Mutating a nanobody against a translation initiation factor

The surface this nanobody covered was a patchwork of helices and loops on a translation initiation factor from the FCB group, mixing acidic side chains with prolines and tryptophans. All structures and outcomes here came from computation, and none was measured at the bench.

Target: MSKRQSTGEGWSLTTEDFEEPDDEVVSRPPEDQHIRIRKEKRKKGKVVTIVGDVILAKPDMKDLARALRDALGVGGTAREEFIELQGDCQDRARAWLEKNGWRLR

Starting nanobody: QVQLQESGGGLVQAGGSLRLSCVASGRNIRTDYMVWFRQAPGKERKFVAAIRYGRTNYAESVKGRFTISRDNAKNTVHLQMNSLKPEDTAVYYCHSFGIYIGKSYWGKGTQVTVSS

Numbering runs sequentially along each chain, without an antibody scheme. Each step mutated the incumbent, meaning the best design so far, and was compared with it.

Step 1. F97L changed a CDR3 phenylalanine that lay against the target's R28, P29 and P30. The swap was predicted to be severely damaging, with no reliable placement of the binder. Aromatic faces stack well on prolines, and leucine probably could not reproduce that fit.

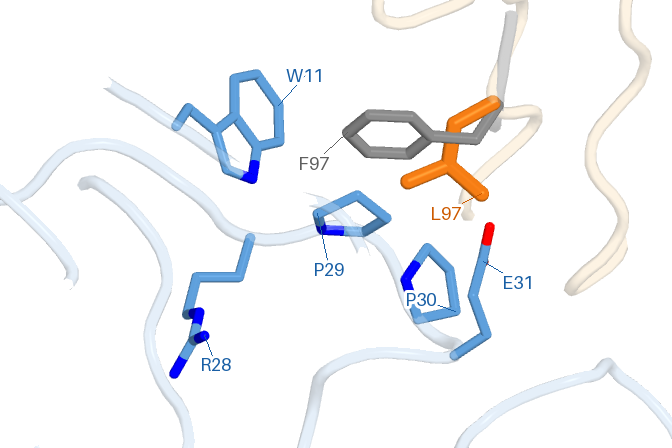
F97L near target R28, P29 and P30, with the old side chain gray, the new one orange and target residues blue. These views use one predicted model apiece and draw its polar contacts as dashes; only those that persist from model to model count as bonds in the text.

Step 2. Y33D/Y100I replaced two tyrosines. Y33 in CDR1 touched the target's S27 and hydrogen-bonded to its D60, while Y100 in CDR3 hydrogen-bonded to target D63 and R66. Together they were predicted to be highly damaging. No credible complex emerged, and an aspartate facing acidic D60 was a plausible, unisolated culprit.

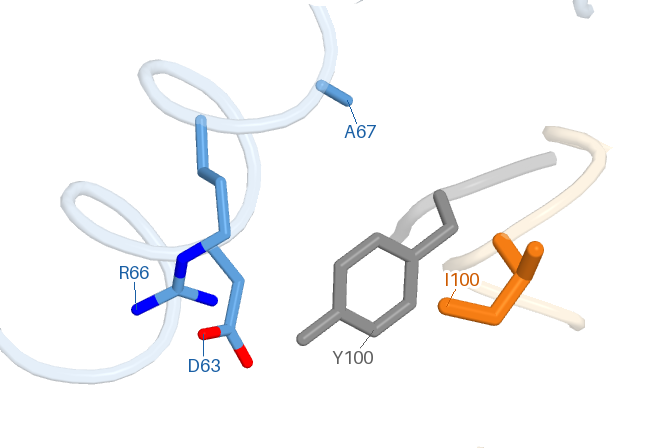
Y100I beside target D63, R66 and A67.

Step 3. R55K/Y100A altered that same CDR3 tyrosine and a CDR2 arginine, which rested on the target's P59 and salt-bridged its D60. The prediction was strongly damaging, and the binding mode became uncertain. Lysine keeps the charge but lacks arginine's broad hydrogen-bonding head, while alanine gives up most of a side chain; either could have mattered.

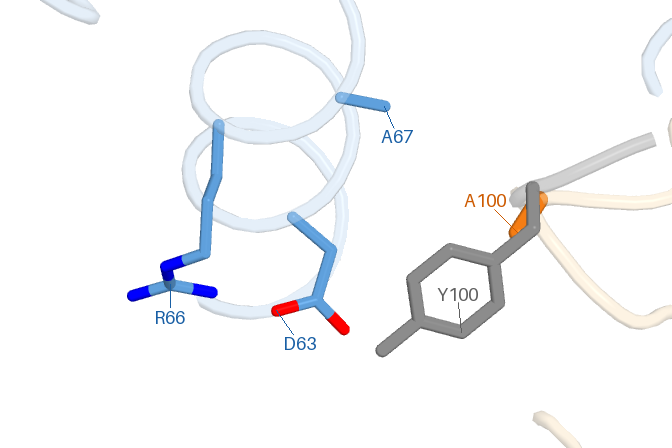
Y100A with target D63, R66 and A67.

Step 4. Y53P/S104G changed a CDR2 residue that grazed the target's D63 and a CDR3 serine hydrogen-bonded to its E31. This pair was predicted to be very damaging. No dependable structure resulted, perhaps because proline distorted CDR2 or because glycine removed the bonding hydroxyl.

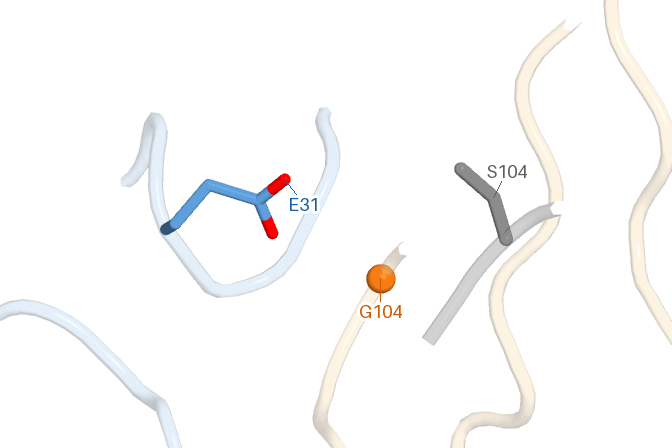
S104G next to target E31.

Step 5. Y33I/Y100I exchanged the tyrosines bonded to the target's D60, D63 and R66 for isoleucines. The combination was predicted to be advantageous and became the incumbent. The binder shifted: I33 only brushed target D60, I100 met target A67, and binder I99 reached target L56, while framework V35 and F47 left target W11. Nonpolar contact may have compensated for the lost hydrogen bonds. Since step 2 differed only at position 33, isoleucine evidently suited that spot far better than aspartate.

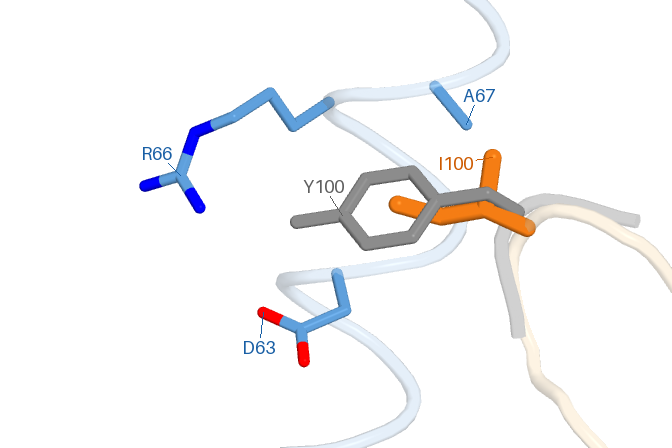
Y100I alongside target D63, R66 and A67.

Step 6. F97Y/G102V mutated the ring now covering target S27 through P30, plus a CDR3 glycine whose backbone hydrogen-bonded to that of the target's N100. Severely damaging was the predicted verdict, with no trustworthy docking. Either the added hydroxyl or the branched valine might have crowded the interface.

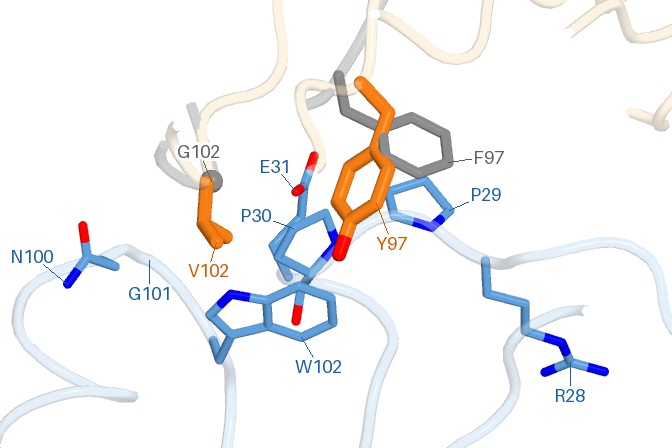
F97Y/G102V among target R28, P29, P30, N100 and W102.

Step 7. F97Y alone added a hydroxyl to the ring on target S27 through P30. It too was predicted to be highly damaging and left the complex unresolved, so this mutation could account for step 6 without the valine. With leucine also disfavored, the site seemed to need a flat ring with a nonpolar tip.

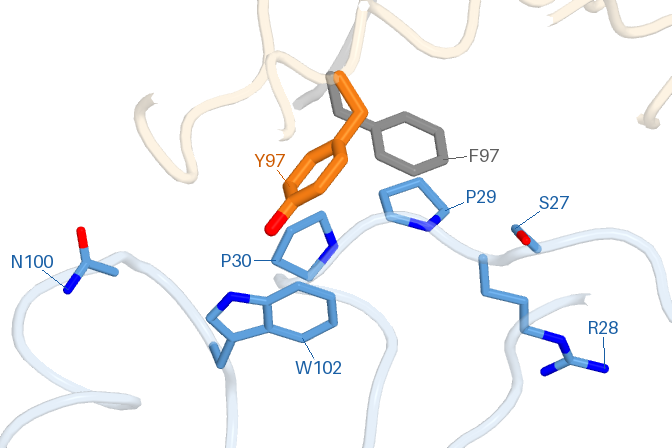
F97Y near target S27, R28, P29 and P30.

Step 8. G98S/G102T gave side chains to two CDR3 glycines, one skimming the target's P30 and W102, the other backbone-bonded to its N100. The predicted effect was strongly damaging. The binder found no convincing position, possibly because the loop needed glycine's flexibility at 98 or lacked room for a branched residue at 102.

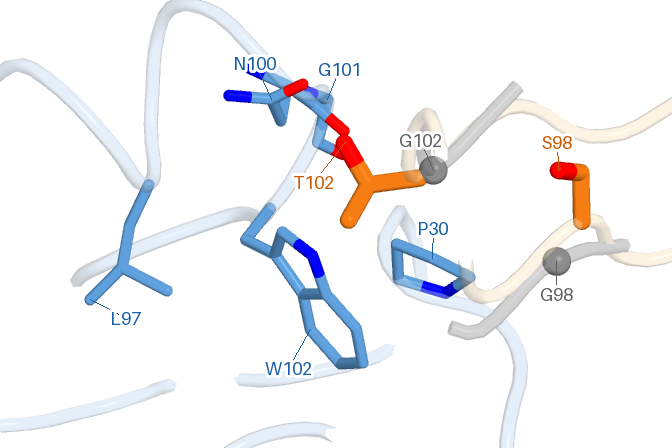
G98S/G102T near target P30, N100, G101 and W102.

Step 9. G98R put a long, charged side chain on the glycine that lightly touched target P30 and W102. On its own it was predicted to be very damaging, yielding no reliable complex. Contacts did not explain this, though the loop may depend on backbone angles that favor glycine.

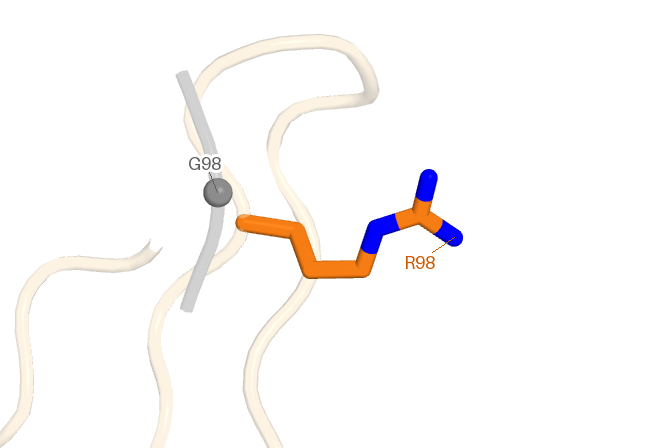
G98R, with no target residue close enough to be drawn.

Step 10. R55H replaced an arginine salt-bridged to the target's D60. The mutation was predicted to be severely damaging, and the docking became doubtful. Histidine is shorter and mostly uncharged at neutral pH, so it probably could not sustain the bridge.

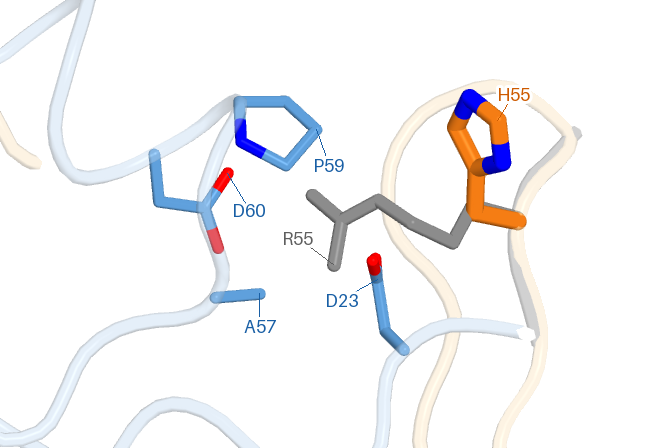
R55H beside target A57, P59 and D60.

Step 11. I33Y/R52Y restored tyrosine where isoleucine brushed the target's D60 and replaced a CDR2 arginine salt-bridged to target D60 and D63. Prediction rated the pair highly damaging, with no credible binding mode. Losing a charge that served two aspartates seemed the likelier cause, although the reversion could have contributed.

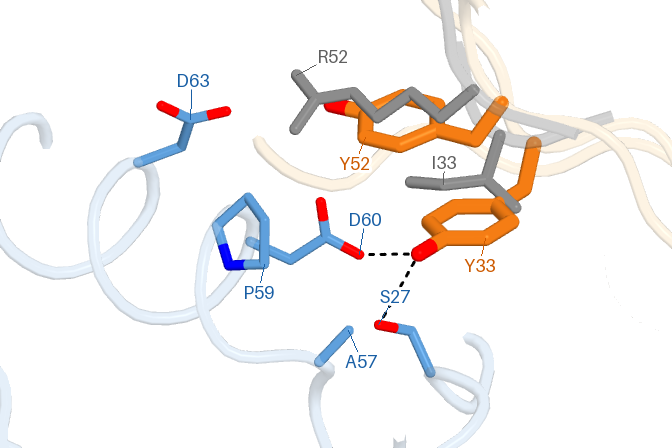
I33Y/R52Y near target S27, D60 and D63.

Step 12. I33S/N57Q shrank the residue at the edge of target D60 and lengthened a CDR2 asparagine lying on target V26. These were predicted to be tolerated, making no real difference, so the incumbent stayed. S33 had no lasting contact and Q57 kept V26. As the binder shifted, its I100 gained target D63 and its I99 lost target L56. Position 33 apparently did not need to touch the target.

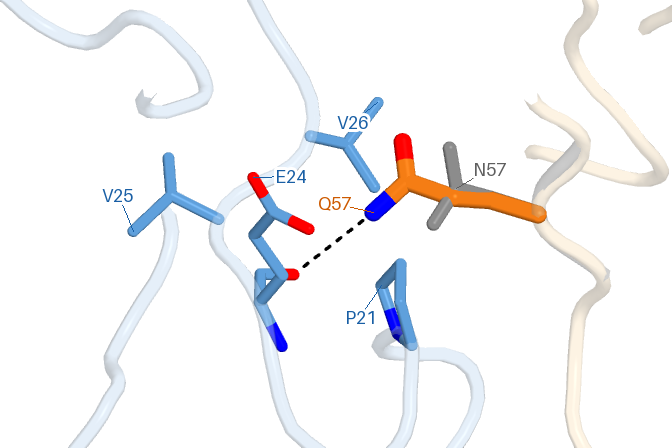
N57Q by target E24, V25 and V26.

Step 13. I101L changed a CDR3 residue in marginal contact with the target's N100. It was predicted to be tolerated but neutral, and was not kept. Despite a shift in the binder, leucine made the same faint contact, suggesting that branching mattered little here.

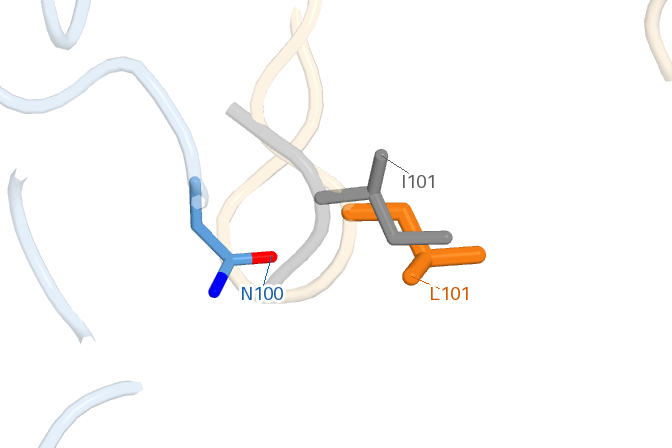
I101L next to target N100.

Step 14. G102A added a methyl group to the glycine backbone-bonded to the target's N100. Predicted to be advantageous, this variant took over as incumbent. A102 kept the bond and nestled against target P30, G101 and W102. The binder moved, bringing framework F37 and F47 onto target W11. Its I99 gained a backbone hydrogen bond to target W102 but lost packing against that residue, L56 and D63. The methyl probably filled a small hollow and may have steadied the loop.

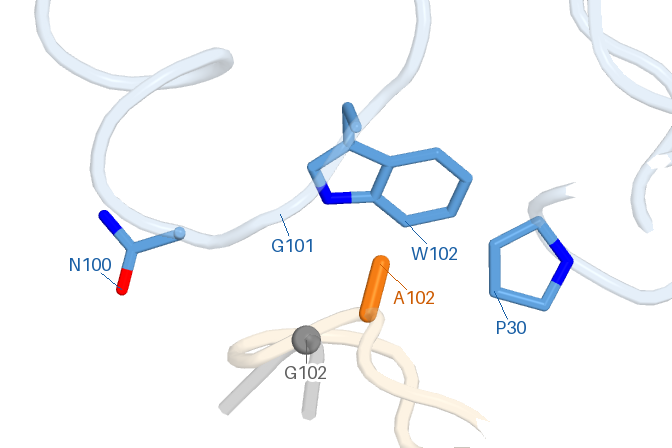
G102A among target P30, N100, G101 and W102.

Step 15. R52Y/R55L removed both CDR2 arginines, which between them bridged to the target's D60 and D63 and touched its P59. The predicted result was strongly damaging. No dependable complex remained, consistent with an acidic helix having lost its positive partners.

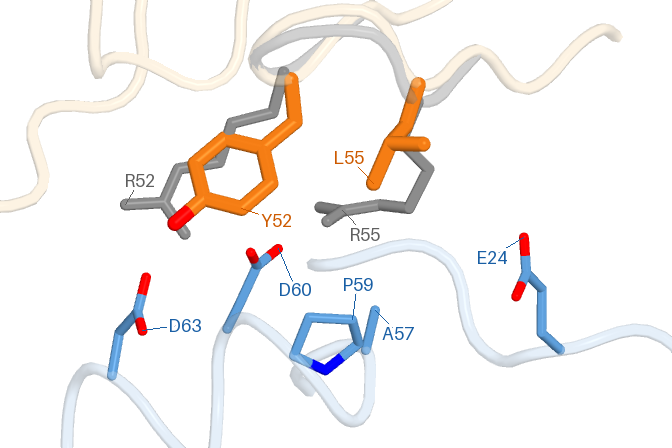
R52Y/R55L facing target P59, D60 and D63.

Step 16. I29F/H95M changed a CDR1 residue with no persistent target contact and a CDR3 histidine resting on the target's P29. The pair was predicted to be advantageous and was carried forward. F29 still stood clear of the target, and M95 still lay on P29. Methionine may suit proline's nonpolar ring, or phenylalanine may support CDR1, but the contacts did not settle which mattered.

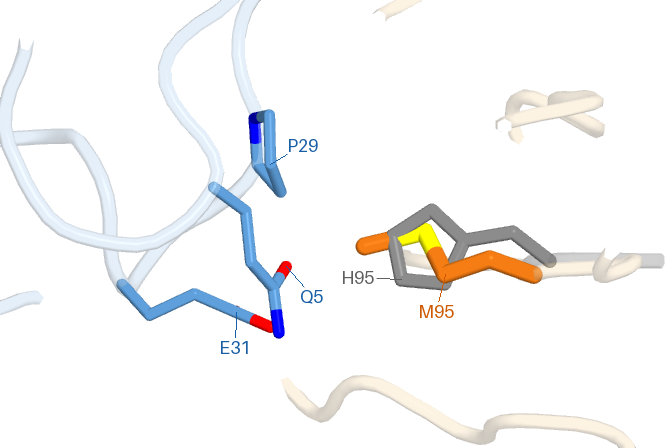
H95M near target Q5, P29 and E31.

That variant, carrying I29F/Y33I/H95M/Y100I/G102A, was the best overall. It was predicted to be far better than the start, with a confidently modelled interface.

Final nanobody: QVQLQESGGGLVQAGGSLRLSCVASGRNFRTDIMVWFRQAPGKERKFVAAIRYGRTNYAESVKGRFTISRDNAKNTVHLQMNSLKPEDTAVYYCMSFGIIIAKSYWGKGTQVTVSS

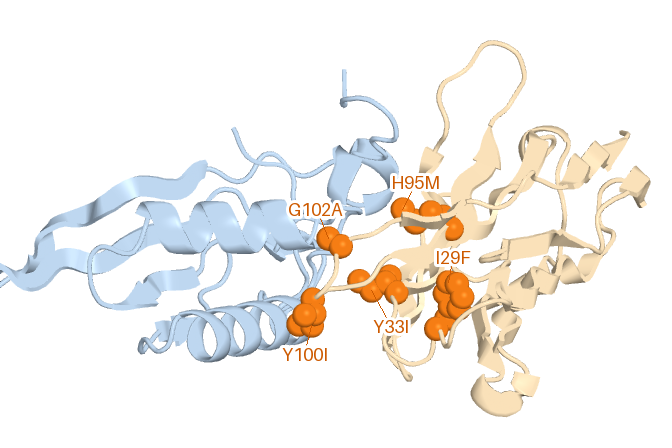
The final complex, with the target pale blue, the binder pale orange and side chains that differ from the start as orange spheres.

For this target, the predictions favored arginines at binder positions 52 and 55 facing the acidic D60/D63 helix, and phenylalanine at 97 over the S27 to P30 stretch, with M95 beside it. They favored a compact, nonpolar CDR3: glycine at 98, I99 against target L56 and L64, I100 against target A67 and W96, and alanine at 102, backbone-bonded to target N100. Framework F37 and F47 covered target W11, while binder S104 and W106 hydrogen-bonded to target E31.

Binder positions 33, 57 and 101 allowed some variation. The predictions argued against an acid at 33, leucine or tyrosine at 97, and replacing G98 or either CDR2 arginine. Branched residues at 102 also looked risky, though they appeared only alongside other mutations.